User: The target is a CopC domain-containing protein from Kangiella: MRKTIFTVSLPSLLIIQPLIAEAEAEQSHHIFVTTNTNQVAEVCPELKAGQTLQFEFEAKNKVEFNLHYHQGENITYPIEPQKLAKLTSSFKAPIDQTYCLMWKGLDNETRVQLQYHINDYTGTE

The starting design is a 78-residue minibinder: MLELVRISPDGRRRYFRSDEGDELYIEYKPHSGSFQVVIADPERNELEVFALNPADDDGAALVAEALEALEAFRARKQ

Folding the sequences together gives this model.
């Protein structure tokens, strides 16, 4: 009795996996923040020195907004606390650190729409 | 019902999963001394952040507030 050898279809598993590695590093982020009076919410991306954080937020009511980072006990505010309903800005990180966008509510239930993107403007120098 | 599935290495984030498969974390922010909940919507590539009440930060109260935030999150997805 002859044995029929089946032709096995080769699943191209390796072709699927490496497709998106670099694209994920440049992705835009969409975040909605909800805060009430005197409540604080933060969004804290990590940046390497030389990366740029480009962001925009908008809300129907003013919030108290800042951008800050910590070095031990020291706190630096590239954007000092101020009352705004919207802001479009960019910030170049001077050091490898976690940088926090912070909103403190001034009214009951304020919804903030945030978009941000982290750019490697120099990439491969 | 939220099941605790992971705690971050620095102890500041407690990650939960709902019975429906929703993923969220409750985060302590030491600078402000407050809590927030972060809920992912991977299908829309969006996050929702809800500031939590700063009063009485026991674990059961925080989980109850996170469940309320999850309910608000779900209502917005319809």
């Amino acid at each position: 009795m002859r044995k029929t050898i089946f032709t096995v279809s080769l699943p191209s598993l390796l072709i699927i996996q490496p497709l998106i590695a670099e694209a994920e590093a440049e992705q835009s982020h969409h975040i909605f923040v909800t805060t009430n009076t005197n409540q604080v919410a933060e969004v804290c991306p990590e940046l390497k020195a030389g990366q740029t954080l480009q962001f925009e937020f908008e809300a129907k009511n003013k919030v108290e907004f800042n951008l800050h980072y910590h070095q031990g006990e020291n706190i630096t505010y590239p954007i000092e606390p101020q009352k705004l309903a919207k802001l479009t800005s960019s910030f170049k990180a001077p050091i490898d650190q976690t940088y926090c966008l912070m909103w403190k509510g001034l009214d009951n239930e304020t919804r903030v729409q945030l978009q941000y993107h982290i750019n490697d403007y120099t990439g491969t120098e | 019902m939220l099941e605790l599935v992971r705690i971050s290495p620095d102890g500041r984030r407690r990650y939960f999963r709902s019975d429906e498969g929703d993923e969220l974390y409750i985060e302590y922010k030491p600078h402000s001394g407050s809590f927030q909940v972060v809920i992912a919507d991977p299908e829309r590539n969006e996050l929702e952040v809800f500031a939590l009440n700063p009063a009485d930060d026991d674990g059961a109260a925080l989980v109850a507030e996170a469940l309320e935030a999850l309910e608000a999150f779900r209502a917005r997805k319809q």

How does it sit on the target?

Expert: The structures and binding outcomes here are all computed and would need confirming by experiment. The binder's fifth strand pairs with a target strand, with Leu47, Val49 and Ala51 making backbone hydrogen bonds along target His30, Phe32 and Thr34. Binder Glu46 and Glu48 rest against target Phe32, and binder Phe50 against target Thr34. Target Arg111 forms a salt bridge with binder Glu48 and also lies beside binder Arg76.

Nearby, binder Lys29 and Gln36 hydrogen-bond to the backbone of target Val40 and Glu42, respectively. From a binder loop, His31 reaches target His70 and Ile75, and Ser32 meets target Val40.

User: What does Glu48Asp/Val49Arg do to the binder?

Expert: It is predicted to weaken binding greatly, so the start remains the running best. Glu48 had its salt bridge and Val49 lay against target Val33, but the variant has no reliable placement. Aspartate may be too short for the bridge, or arginine may bring charge into a nonpolar spot; the effects can't be separated.

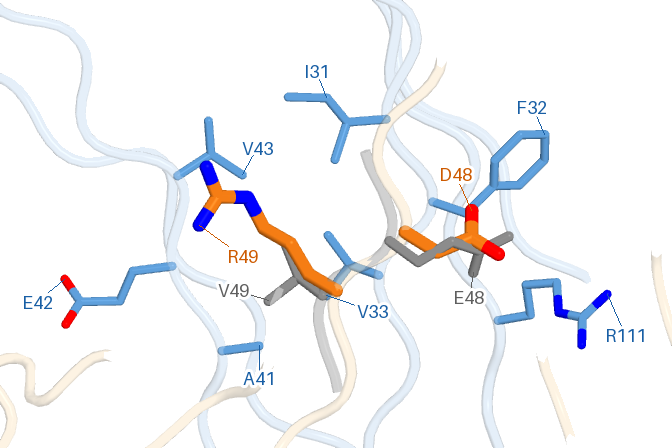
Glu48Asp/Val49Arg, with old side chains gray, new ones orange, and target residues including Phe32, Val33 and Arg111 blue. Only one of the repeated predictions is pictured each time, with dashes for its possible hydrogen bonds; a bond that most other predictions lack is treated as absent in the text.

User: And Gln36Arg/Val49Thr/Leu52Ser/Asn53Ser?

Expert: This variant is far less likely to bind, by the model, and is dropped. Gln36 bonded to target Glu42 and Val49 sat in the paired strand, while loop residues Leu52 and Asn53 only grazed target Gln39. With no trustworthy complex to inspect, the first two replacements are the likelier causes, though neither is isolated.

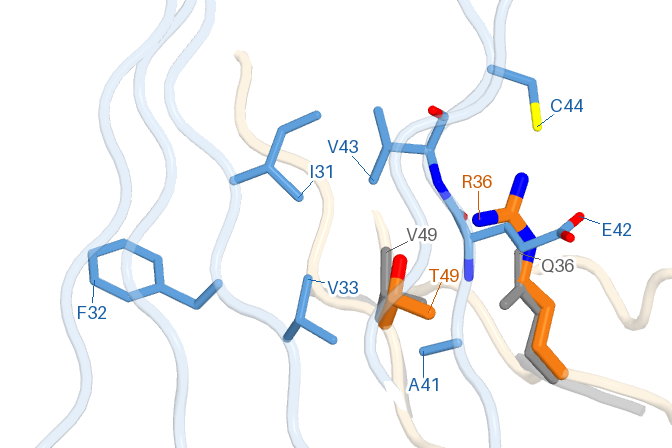
Val49Thr and Gln36Arg near target Val33 and Glu42, with the variant laid onto the earlier design's pose.

User: How about Asn45Ala/Leu47Ile?

Expert: It performs about the same in silico and isn't adopted. Isoleucine keeps leucine's backbone bonds to target His30 and Phe32 and its contact with target Ile31, as suits a similar hydrophobic residue. In the adjoining loop, Asn45 only brushed target Ser28 and His30, and alanine still brushes the latter.

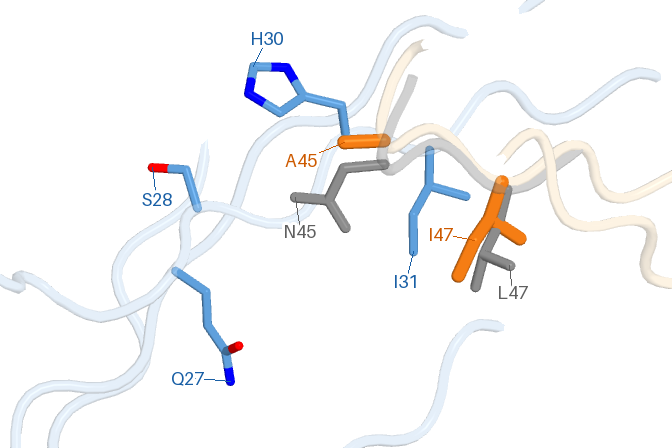
Asn45Ala/Leu47Ile beside target Ser28, His30 and Ile31.

User: What happens with Val49Gln?

Expert: Predicted binding weakens sharply, and valine stays. The strand pairing and contact with target Val33 give way to an uncertain placement. Glutamine could make the same backbone bonds, so the likely trouble is its polar side chain among nonpolar neighbours.

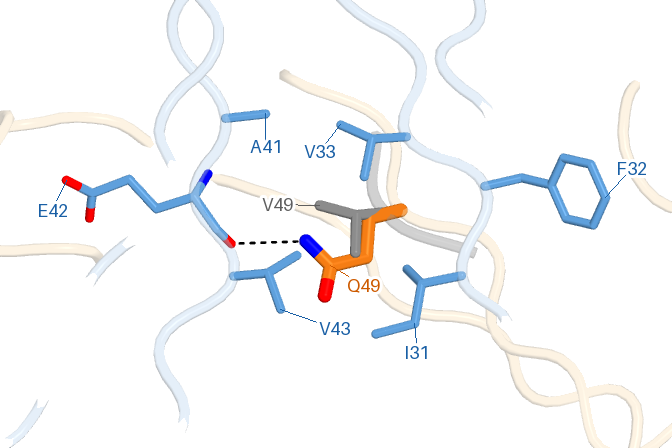
Val49Gln among target Ile31, Val33 and Val43.

User: And Leu4Val/Glu46Ala?

Expert: It outperforms the start in silico and becomes the running best. Position 4, in the first strand, has no lasting target contact either way. In the loop, Glu46 lay against target Phe32, whereas alanine meets both His30 and Phe32. Binder His31 also gains a hydrogen bond to target His70, although binder Arg44 now approaches the like-charged target Arg111. A small, uncharged residue may let the loop settle better, but either replacement could contribute.

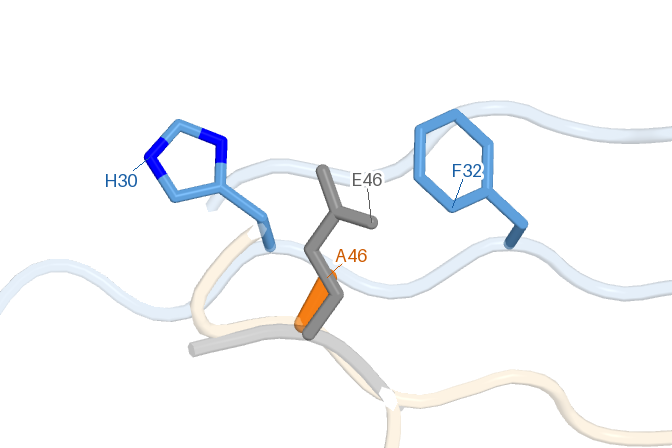
Glu46Ala beside target His30 and Phe32.

User: What does Val49Tyr do?

Expert: Predicted binding is essentially unchanged, so the running best keeps valine. Tyrosine preserves the backbone bonds and the contact with target Val33, and also reaches target Ile31 and Val43. Binder Asn53 gains a hydrogen bond to target Gln39. This hydrophobic patch apparently has room for a ring, though the added contacts bring no clear advantage.

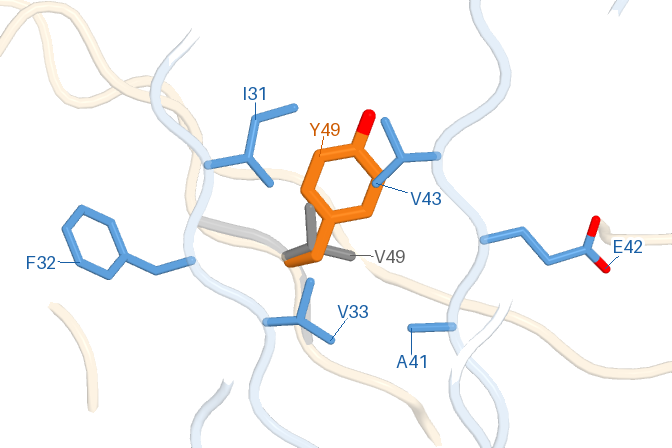
Val49Tyr with target Ile31, Val33 and Val43.

User: What about Val49Ala/Arg76Ile?

Expert: The pair underperforms badly in silico and is set aside. No dependable complex emerges. Replacing Arg76, on the helix, removes a positive charge near target Arg111 but also the side chain that lay against it. Alanine may be too small to cover target Val33 as valine did. Either loss could matter.

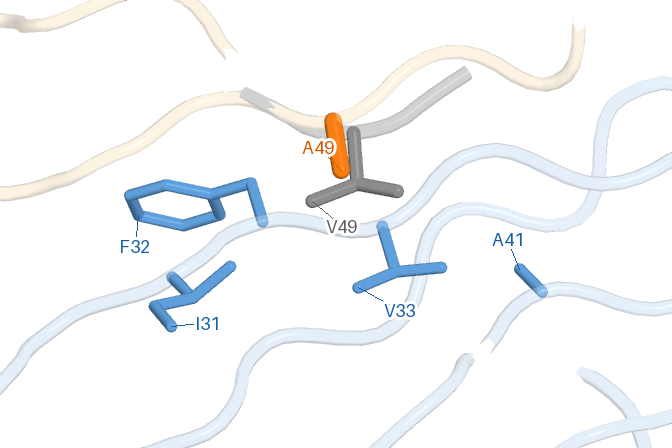
Val49Ala near target Ile31, Val33 and Ala41.

User: How does Ala51His fare?

Expert: By the model, it is much less likely to bind, and alanine is retained. Ala51 pairs with the backbone of target Thr34 and nestles among Thr35, Gln39, Val40 and Ala41. Histidine touches target Gln39 and bonds to the Val40 backbone, but loses the Thr34 pairing. The ring probably needs more room than this site offers.

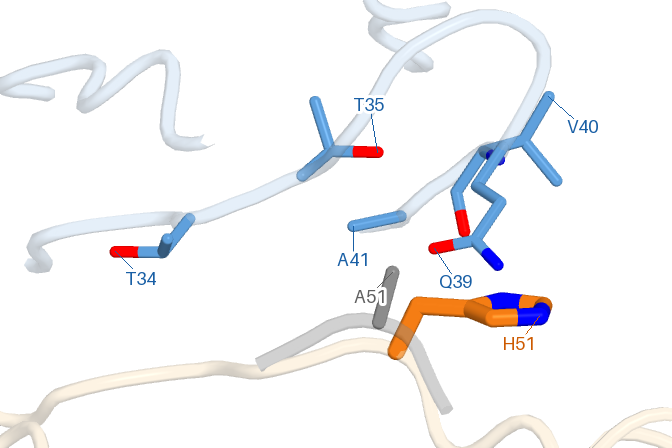
Ala51His among target Thr34, Gln39 and Val40.

User: And Gln36Asn/Ala51Glu?

Expert: A large weakening of binding is predicted, so neither is kept. The binder shifts: residue 36 bonds to the backbone of target Phe32 instead of Glu42, and residue 51 leaves target Thr34 for His29, His30 and Ile31. Binder His31 also loses its bond to target His70. A shorter amide and a larger, charged residue in alanine's niche could each upset the original alignment.

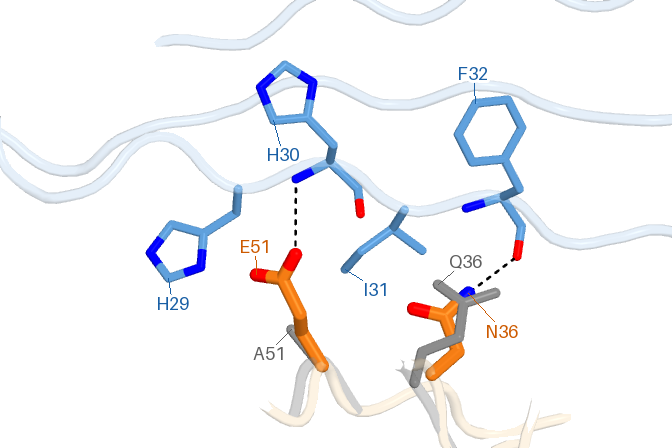
Gln36Asn/Ala51Glu near target His29 through Phe32, with the old binder laid onto the new pose.

User: What comes of His31Tyr?

Expert: It roughly matches the running best in silico and isn't taken up. Both rings lie against target His68, His70, Ile75 and Met102 and hydrogen-bond to target Tyr77. Tyrosine lacks the bond to His70, which suggests that this bond is dispensable when a suitable ring fills the site.

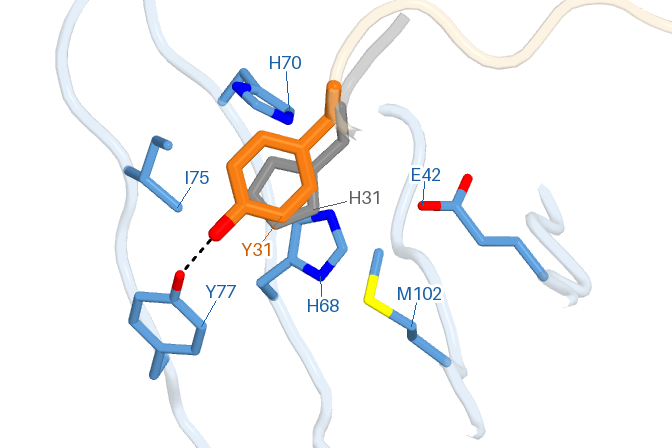
His31Tyr surrounded by target His68, His70, Ile75, Tyr77 and Met102.

User: What about Ala51Met?

Expert: It underperforms by a wide margin in silico and is discarded. Methionine still touches target Gln39, Val40 and Ala41, but loses Thr35 and the backbone pairing with Thr34. The bond from binder His31 to target His70 goes too. Since even a flexible, nonpolar residue disrupts the pairing, size seems to be the constraint.

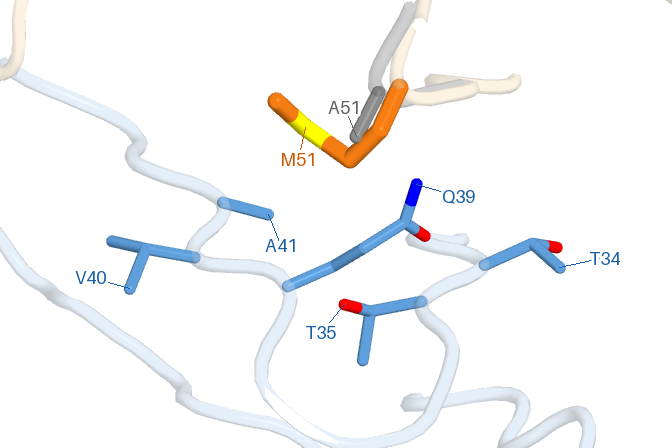
Ala51Met near target Thr34, Gln39 and Ala41, with the old binder laid onto the new pose.

User: And His31Tyr/Ala46Gly/Glu48Phe/Asn53Tyr?

Expert: Together they are predicted to weaken binding severely, leaving the running best unchanged. Phe48 keeps contact with target Phe32 but cannot form the salt bridge to Arg111, and Gly46 gives up alanine's packing, merely skimming target His30. Tyr53 makes fuller contact with target Gln39, and Tyr31 sits as it did alone, when it was neutral. The losses at 46 and 48 are plausible causes, but neither is tested separately.

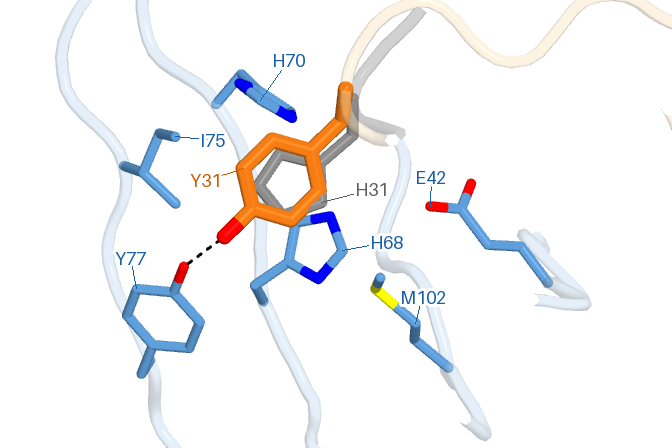
His31Tyr in this variant, with target His68, His70 and Tyr77.

User: How does Asp22Glu/His31Tyr/Arg44Gly/Lys77Arg do?

Expert: It is more likely to bind, by the model, and all four replacements enter the running best. Positions 22 and 77 make no persistent target contact before or after, and Tyr31 retains the ring contacts and the bond to target Tyr77. Gly44 removes a positive charge near target Arg111.

Contacts around that loop also change. Binder Asn45 bonds to target Gln27, binder Ala46 moves from target His30 and Phe32 to Ile31, and binder Leu47 loses its backbone bond to target His30. Reduced repulsion and a more pliable loop could explain the gain, though no single replacement can be credited.

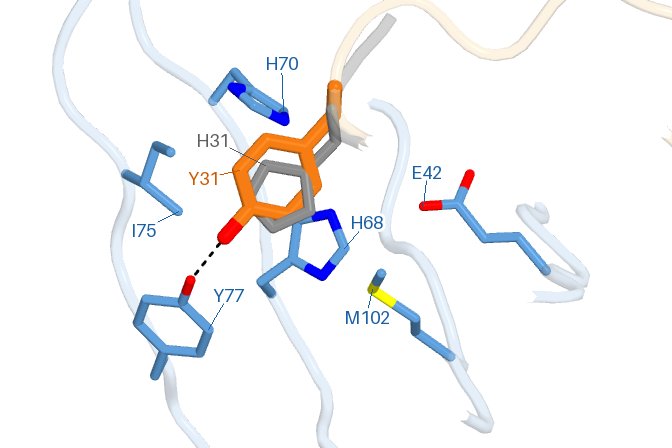
His31Tyr with target His70, Ile75, Tyr77 and Met102.

User: What does Asn53Gly do?

Expert: It is predicted to strengthen binding and is carried forward. Asn53 had been touching and hydrogen-bonding to target Gln39, which glycine hardly reaches. Binder Lys29 gains contact with target Val40, while binder Asn45 loses its bond to target Gln27. The contacts don't readily explain the improvement; glycine may ease the backbone just beyond the paired strand.

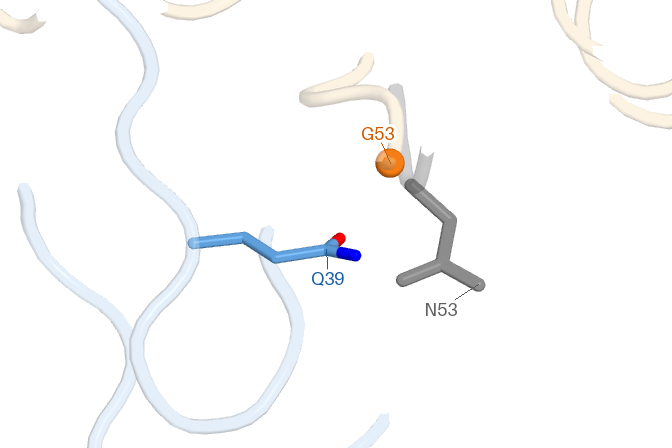
Asn53Gly beside target Gln39.

User: And Phe35Leu?

Expert: This one underperforms in silico, so phenylalanine stays. Either residue, in the fourth strand, only grazes target Val40, but binder Lys29 no longer rests against that valine. The effect may be indirect, with the larger ring supporting the binder's own structure.

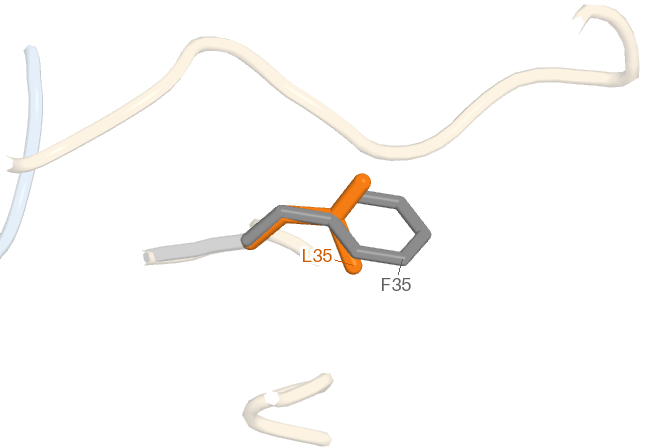
Phe35Leu, with no target residue near enough to be drawn.

User: What about Leu52Met/Arg76Glu?

Expert: Binding is less likely, by the model, and the pair is dropped. Methionine, like leucine, makes only glancing contact with target Gln39. Glutamate might be expected to attract target Arg111, yet it scarcely reaches it, whereas Arg76 lay against it. That packing may outweigh the repulsion, although Leu52Met could share the blame.

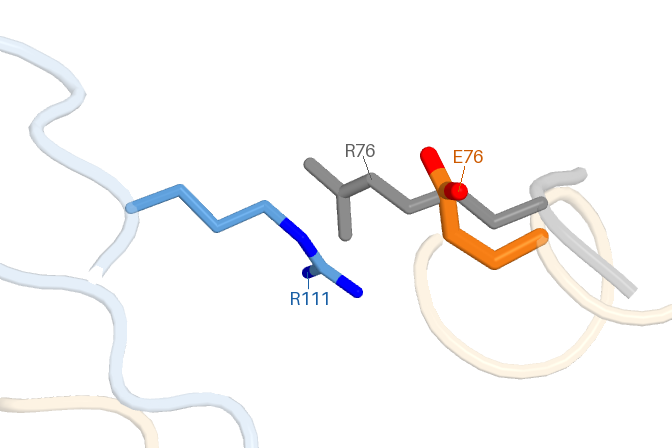
Arg76Glu beside target Arg111.

User: How about Gln36Thr/Leu47Phe?

Expert: It greatly underperforms the running best in silico and isn't kept. Thr36 touches target Ala41 instead of bonding to Glu42, and Phe47 loses the backbone pairing with target Phe32. The binder moves, parting Lys29 from target Val40 and Tyr31 from target His68, although Gly53 gains a backbone bond to target Gln39. Too little reach at 36 and too much bulk at 47 may both contribute.

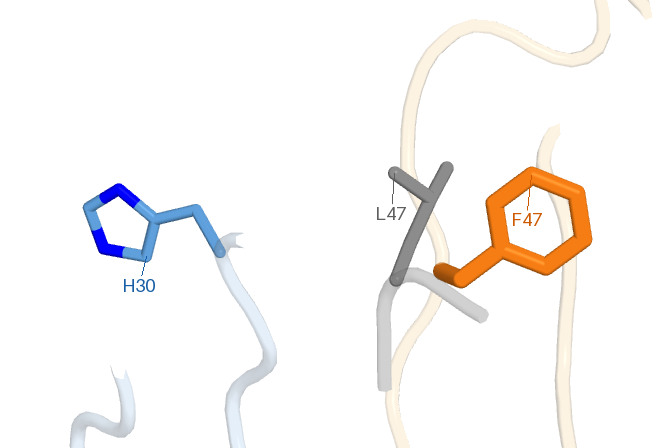
Leu47Phe near target His30.

User: What happens with Leu47His?

Expert: It is predicted to weaken binding, so leucine remains. Histidine keeps the backbone bond to target Phe32 and touches Ile31, but the binder shifts, and Ala46 and Lys29 lose their packing against target Ile31 and Val40, respectively. A polar ring seems to suit this spot less well than leucine or isoleucine.

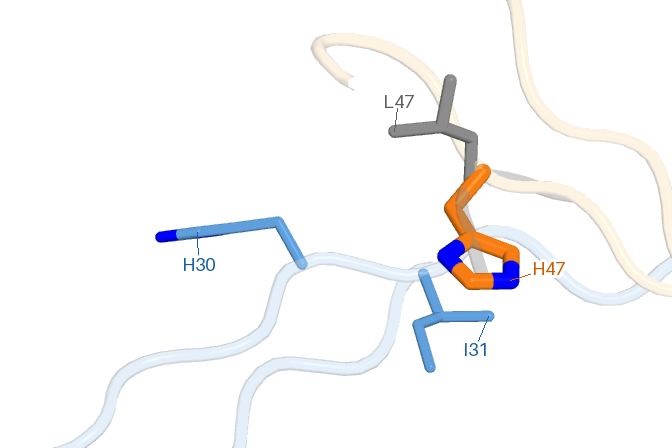
Leu47His beside target His30 and Ile31.

User: And Gln36Ser?

Expert: The variant is less likely to bind, by the model, and glutamine stays. Serine loses the bond to the target Glu42 backbone and finds no stable substitute. As the binder shifts, Ser32 bonds to target Glu42, but Lys29 lets go of target Val40 and Tyr31 of target His68. Serine is probably too short to hold the alignment.

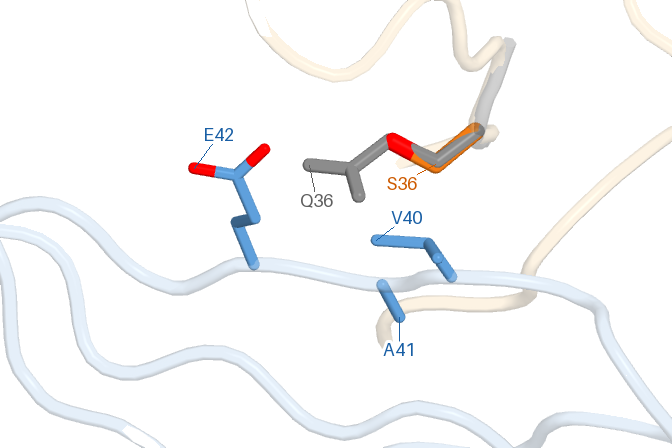
Gln36Ser near target Val40, Ala41 and Glu42.

User: Which design is best overall?

Expert: The one carrying Leu4Val/Asp22Glu/His31Tyr/Arg44Gly/Glu46Ala/Asn53Gly/Lys77Arg. It far outperforms the start in silico, and its interface is predicted with confidence.

Its sequence is: MLEVVRISPDGRRRYFRSDEGEELYIEYKPYSGSFQVVIADPEGNALEVFALGPADDDGAALVAEALEALEAFRARRQ

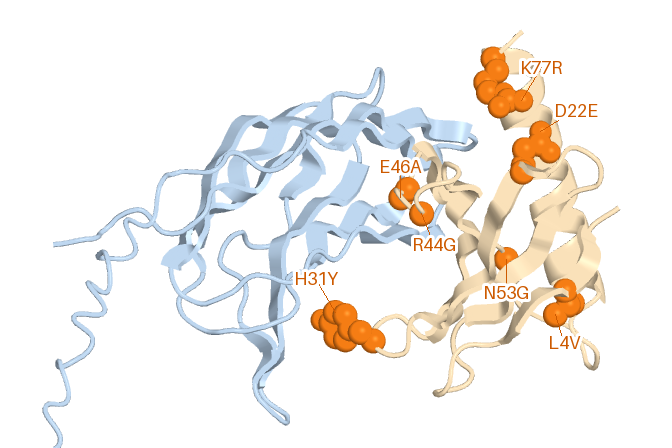
The whole final complex, with the target pale blue, the binder pale orange, and side chains that differ from the start as orange spheres.

User: What does this target want from a binder?

Expert: The predictions favor a strand paired with target Phe32 and Thr34 through binder positions 47, 49 and 51. Position 47 suits leucine or isoleucine. Position 49 appears to need ample nonpolar surface against target Val33, from valine or tyrosine, and 51 does best as a small alanine.

Around that strand, they favor binder Lys29 and Gln36 reaching the backbone of target Val40 and Glu42, binder Glu48 bridging to target Arg111, and histidine or tyrosine at 31 against the patch around target His70. The best design also keeps Phe35, Phe50 and Arg76 and has small loop residues at 44, 46 and 53, though only glycine at 53 shows a predicted benefit on its own.

They argue against bulk at 51, glutamine at 49, histidine at 47, leucine at 35 and a shortened side chain at 36. Less certainly, because other replacements came with them, they also disfavor arginine, threonine or alanine at 49, phenylalanine at 47, and giving up Glu48.